Student: The target is a bacterial HTH arsR-type domain-containing protein, with this sequence: MVIFKALSDMTRLKIMWLLLSIDSKICVSEIIDVLGENQYNVSKHLKVLKNADLIYEKKEGKWNFYHYRTSNDEFDAAIRQTVLTIPEELMKEEIKRCQKRLSMRVDGKCVVGTESRNW

The starting binder is a nanobody, numbered sequentially along its chain: QVQLVESGGGLVQAGGSLRLSCAASGFTFSIPLTAWFRRAPGKEREFVAAIIWSDGSTFYTDSVKGRFTISRDHAKNTVSLQMNSLRPEDTAVYYCAASNFTRRSTGEIFYAYWGQGTRVTVSA

How does it sit on the target?

Tutor: Every structure and outcome here is computed rather than measured. The binder lays its CDR3 loop against a mostly helical surface. Its F101 nestles among target W17, S21, I22, I95, C98 and Q99, while its I109 and F110 also meet target I95. Binder T102 and R103 hydrogen-bond to the target's backbone, and the backbone of binder I109 and A112 bonds to target Q99.

Student: Tell me what T34I, N100D, T102N and E108P together do to predicted affinity.

Tutor: They raise it, and this variant becomes the running best. Binder N102 keeps the backbone bond to target S21 and adds a hydrogen bond to target D23, a natural partner for an amide. Binder D100 rests on target L102 as asparagine does, while binder positions 34 and 108 make no lasting contact. Elsewhere, binder R103 and F110 gain bonds to target S21 and Q99, respectively. No single swap can take the credit.

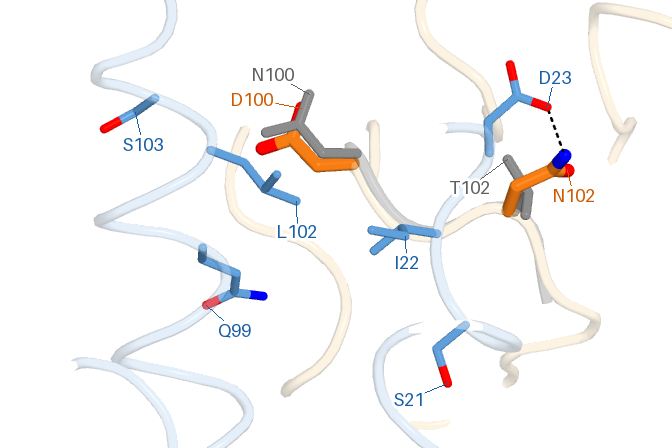
T102N and N100D near target S21, D23 and L102, with old side chains gray, new ones orange and target residues blue. The close-ups each come from a single predicted structure, whose polar contacts are dashed; a bond that most other predictions lack is treated as absent in the text.

Student: With F29L, I109R, F110E and Y113F, would the binder hold on more firmly?

Tutor: No, far less firmly, by prediction. In the running best, binder I109 lies against target K92 and I95, and binder F110 against target W17, E88 and I95. The variant has no reliable placement. Putting charges on that partly greasy patch is a plausible cause, though the other swaps may contribute.

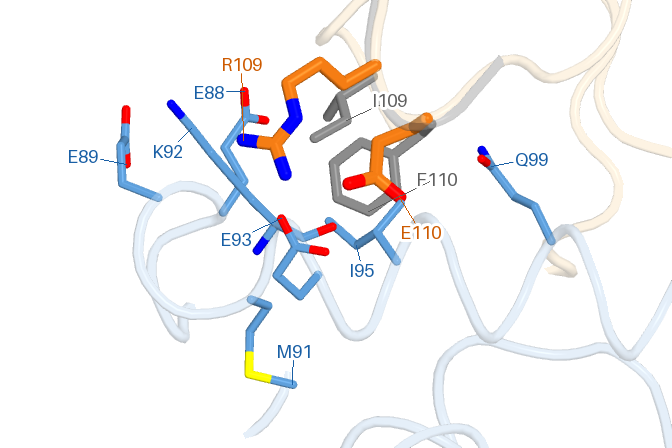
F110E and I109R laid onto the earlier pose, near target E88, K92 and I95.

Student: Does the R103S variant lose affinity?

Tutor: Yes, the predicted loss is large. Binder R103 touches target S21 and L84, hydrogen-bonding to the first and to the backbone of the second. Serine is probably too short to span them, and no convincing bound arrangement emerges.

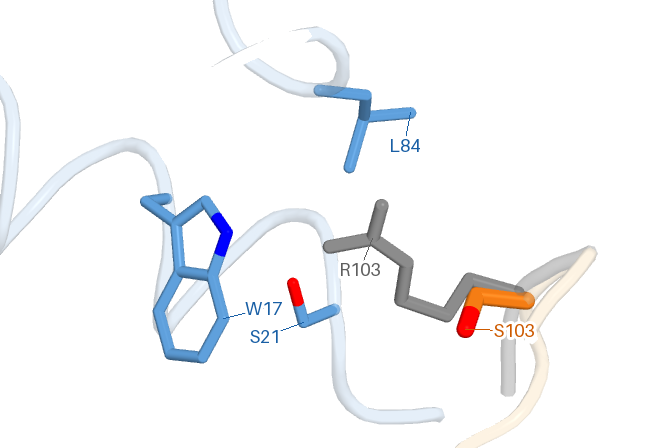
R103S laid onto the earlier pose, near target W17, S21 and L84.

Student: Is F101M predicted to improve on the running best?

Tutor: No, it is a big step backward. Binder F101 fills the pocket lined by target W17, I22 and I95, and with methionine the binder's position becomes uncertain. Both residues are hydrophobic, so shape or flexibility may be the difficulty.

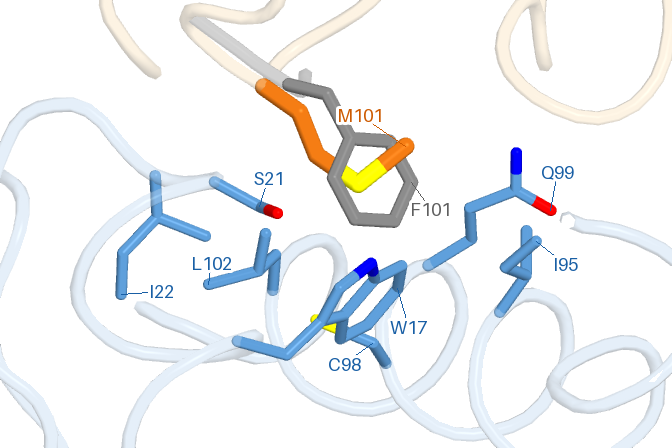
F101M laid onto the earlier pose, among target W17, I22, I95 and C98.

Student: What does going back with D100N do to affinity?

Tutor: It leaves predicted affinity about unchanged, so D100 stays. Either residue leans on target L102. A backbone bond to target Q99 shifts from binder F110 to A112, and binder F29 leaves target D107 and G108. The negative charge at binder position 100 appears to matter little.

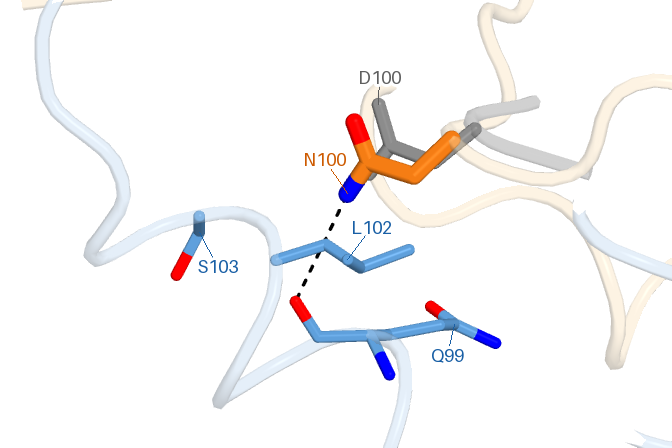
D100N beside target Q99, L102 and S103.

Student: Would F29K give a firmer hold?

Tutor: No, the expected hold is about as firm as before, and F29 stays. This binder CDR1 residue touches target D107 and G108, whereas lysine finds no regular partner. Binder A112 also stops resting against target Q99. Those contacts seem dispensable.

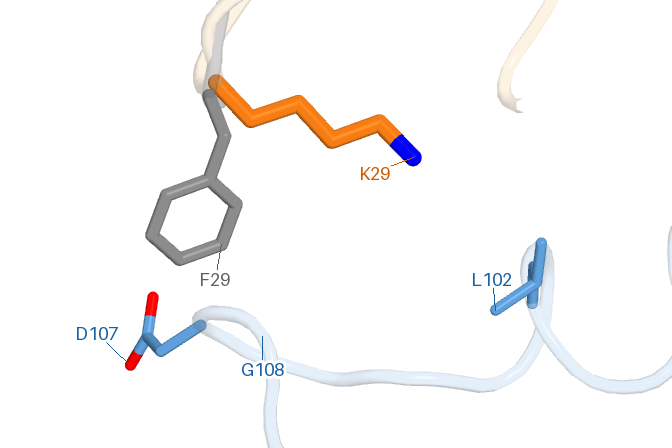
F29K near target L102, D107 and G108.

Student: Does the variant with R103Y, I109Y, F110I and Y113Q lose affinity?

Tutor: Yes, predicted affinity falls steeply, and the binder cannot be placed with confidence. The swaps remove the arginine that bonds to target S21 and L84 and reshape two side chains covering target I95. Losing arginine could be enough, given R103S, but the effects cannot be separated here.

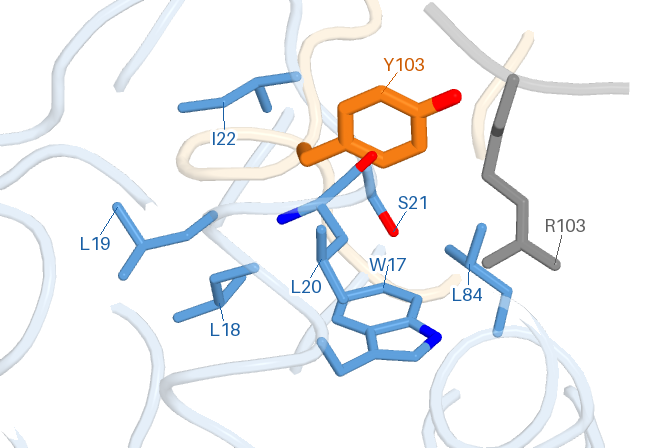
R103Y laid onto the earlier pose, near target W17, S21 and L84.

Student: Is the reversal I34T an improvement on the running best?

Tutor: Yes, a predicted improvement, and it is carried forward. Neither residue at this binder CDR1 position keeps contact with the target, and binder F29 loses its contacts with target D107 and G108. The contacts do not explain the gain.

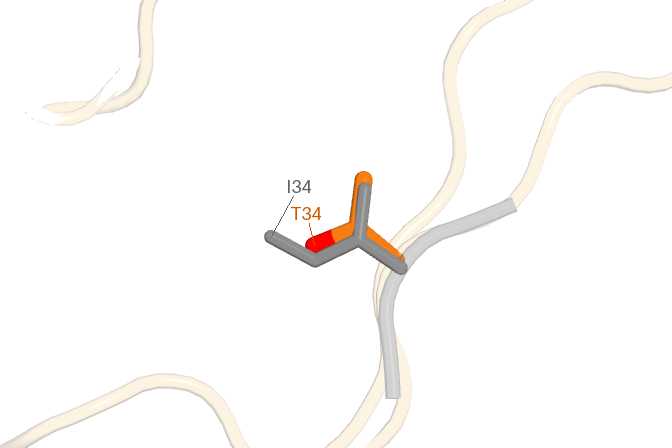
I34T, with no target residue close enough to be drawn.

Student: Tell me what S30G, S105R, G107E and Y111F do to affinity.

Tutor: They lower predicted affinity sharply, leaving no trustworthy pose. Beforehand, binder S30 and S105 have no stable target contact, while binder G107 only grazes target E88 and binder Y111 grazes target Q99. A new glutamate might repel target E88, or losing glycine might strain the loop, but both are guesses.

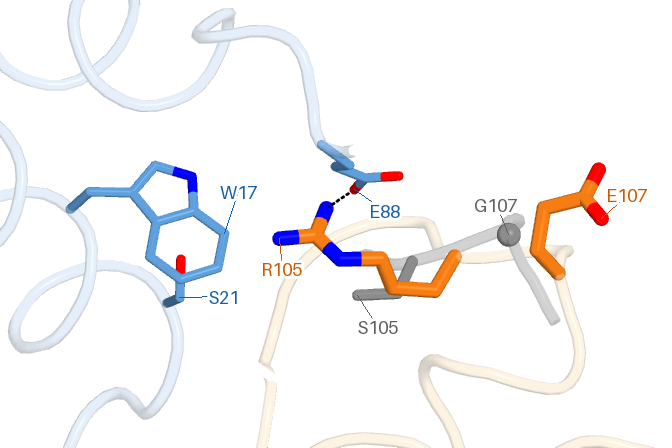
S105R and G107E near target W17, S21 and E88.

Student: With D100L, would the binder hold on more firmly?

Tutor: Yes, far more firmly in the prediction, making this the running best. Where aspartate meets only target L102, leucine lies against target Q99, L102 and S103, and its backbone hydrogen-bonds to that Q99. Binder F29 also reaches target S103. A nonpolar side chain probably suits this stretch of helix better than aspartate or asparagine, which are costlier to take out of water.

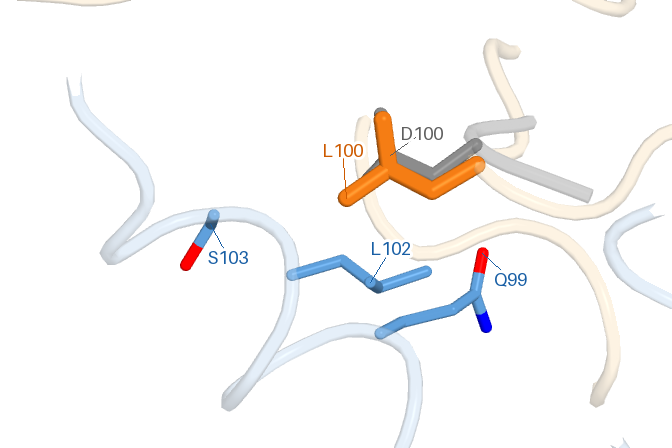
D100L beside target Q99, L102 and S103.

Student: Does the F101Y variant lose affinity?

Tutor: Yes, a great deal of computed affinity is lost. Tyrosine keeps the same pocket neighbours and even adds a hydrogen bond to the backbone of target I95. However, binder L100 and F110 both lose their backbone bonds to target Q99. Accommodating the hydroxyl may push the loop out of line.

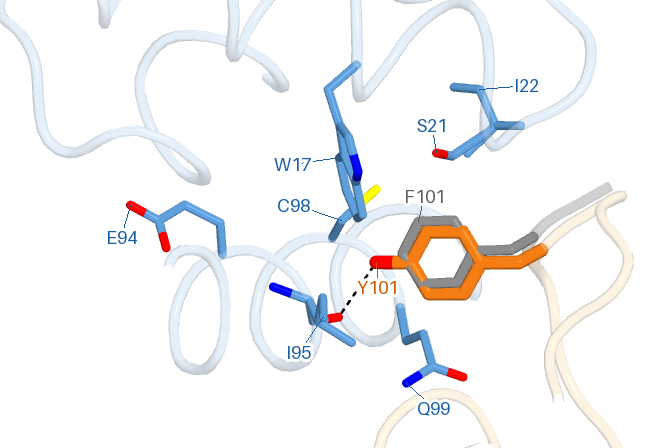
F101Y among target W17, I22, I95 and Q99.

Student: Is I109Y predicted to be an improvement?

Tutor: No, a large setback. Tyrosine retains isoleucine's contacts with target K92 and I95, reaches target E88 and E89, and bonds to the latter's backbone. Binder S105 gains a bond to target E88 too. These additions do not account for the drop, and they show that more contacts need not mean a better design.

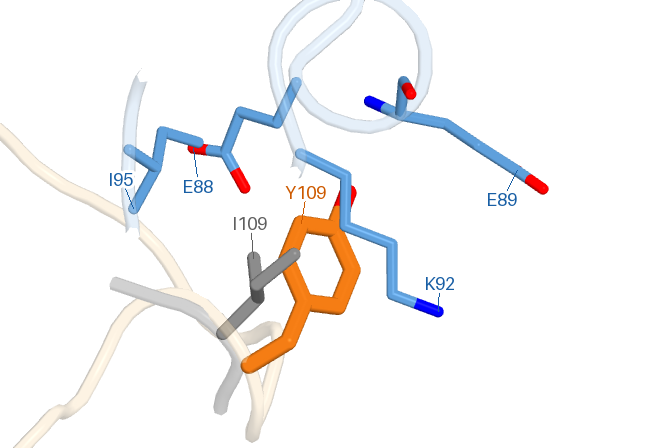
I109Y near target E88, E89, K92 and I95.

Student: What does F101L do to affinity?

Tutor: Modelled affinity is roughly unchanged, so F101 stays. Leucine keeps target S21, I22, I95 and Q99 but gives up W17 and C98. Its neighbours adjust: binder R103 trades its bond to target L84 for a salt bridge with target E88, binder S105 bonds to that glutamate, and binder F110 exchanges target W17 for S21. These gains may offset the losses. An aromatic ring appears optional, with branched leucine fitting where the more flexible methionine does not.

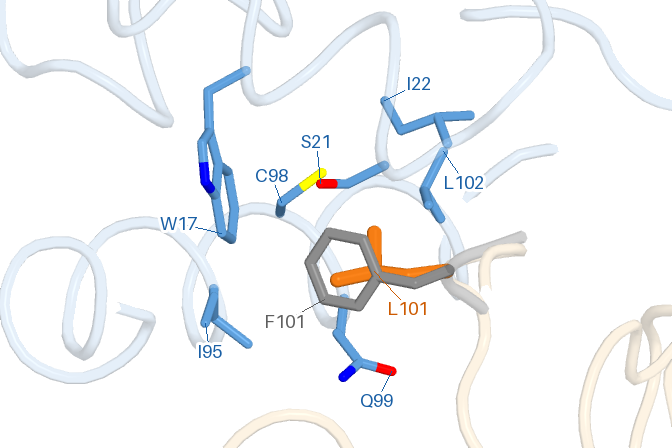
F101L among target W17, I22, I95 and C98.

Student: Would R103P make the binder hold on more firmly?

Tutor: No, the predicted hold is much weaker, with no dependable pose. Proline cannot reproduce arginine's reach to target S21 and L84, and it also restricts the backbone. As with serine, losing the long hydrogen-bond donor is a likely cause.

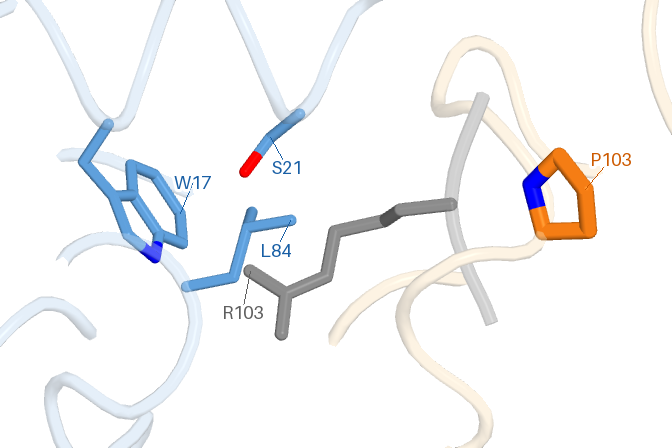
R103P near target W17, S21 and L84.

Student: Does the variant with T34I, N102I, G107R and I109L lose affinity?

Tutor: Yes, it is predicted to lose a lot. Binder R107 forms a salt bridge with target E88, which glycine only brushes. Binder I102 keeps the backbone bond to target S21 and adds contact with target I22, binder L109 still covers target K92 and I95, and binder I34 makes no steady contact. Although binder L109 gains a backbone bond to target Q99, binder L100 and F110 lose theirs. That echoes F101Y, but no one swap can be blamed.

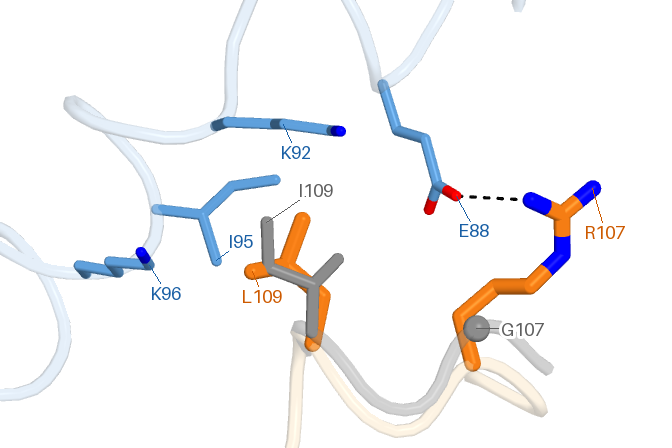
I109L and G107R near target E88, K92, I95 and K96.

Student: Is Y111R predicted to improve on the running best?

Tutor: No, it is a major step backward, and the binder's placement becomes unclear. Binder Y111 only skims target Q99, so direct contacts offer little explanation. The tyrosine may help support the shape of CDR3.

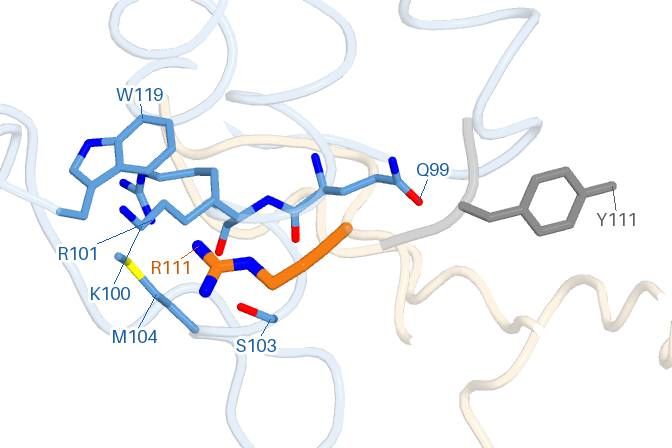
Y111R laid onto the earlier pose, near target Q99, K100 and R101.

Student: Which design comes out best overall?

Tutor: The running best after D100L, with this sequence: QVQLVESGGGLVQAGGSLRLSCAASGFTFSIPLTAWFRRAPGKEREFVAAIIWSDGSTFYTDSVKGRFTISRDHAKNTVSLQMNSLRPEDTAVYYCAASLFNRRSTGPIFYAYWGQGTRVTVSA

It differs from the start by N100L, T102N and E108P, and is predicted to bind far better, with a confidently modelled interface. Of these, only the leucine has its benefit isolated by a single swap.

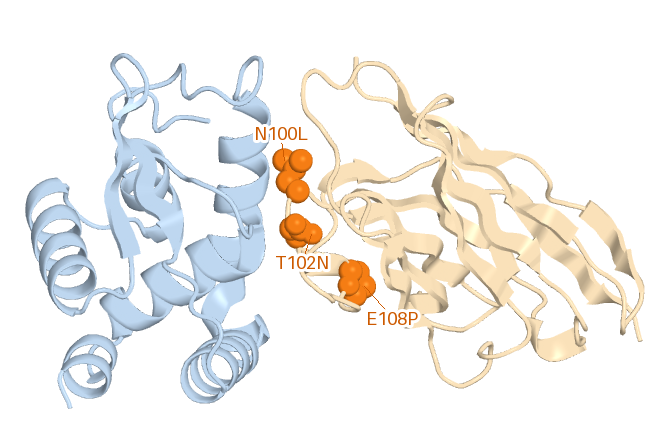
The whole final complex, with the target pale blue, the binder pale orange and the side chains of N100L, T102N and E108P as orange spheres.

Student: So what does this target want from a binder?

Tutor: The predictions favor a CDR3 that combines hydrophobic packing with well-placed hydrogen bonds. On the binder, that means leucine at 100 against target L102, phenylalanine or leucine at 101 beside target I22 and I95, and arginine at 103 reaching target S21 and L84. They favor keeping binder I109 and F110 over target I95, along with the backbone bonds from binder N102 to target S21 and from binder L100, F110 and A112 to target Q99. Away from the main contacts, binder position 34 does better with threonine than isoleucine.

They disfavor methionine or tyrosine at binder 101, serine or proline at 103, tyrosine at 109 and arginine at 111. Charges at binder 109 and 110 and bulky residues at 107 are suspect too, though only from combined swaps. Be wary of an added contact that comes at the expense of the backbone bonds to target Q99.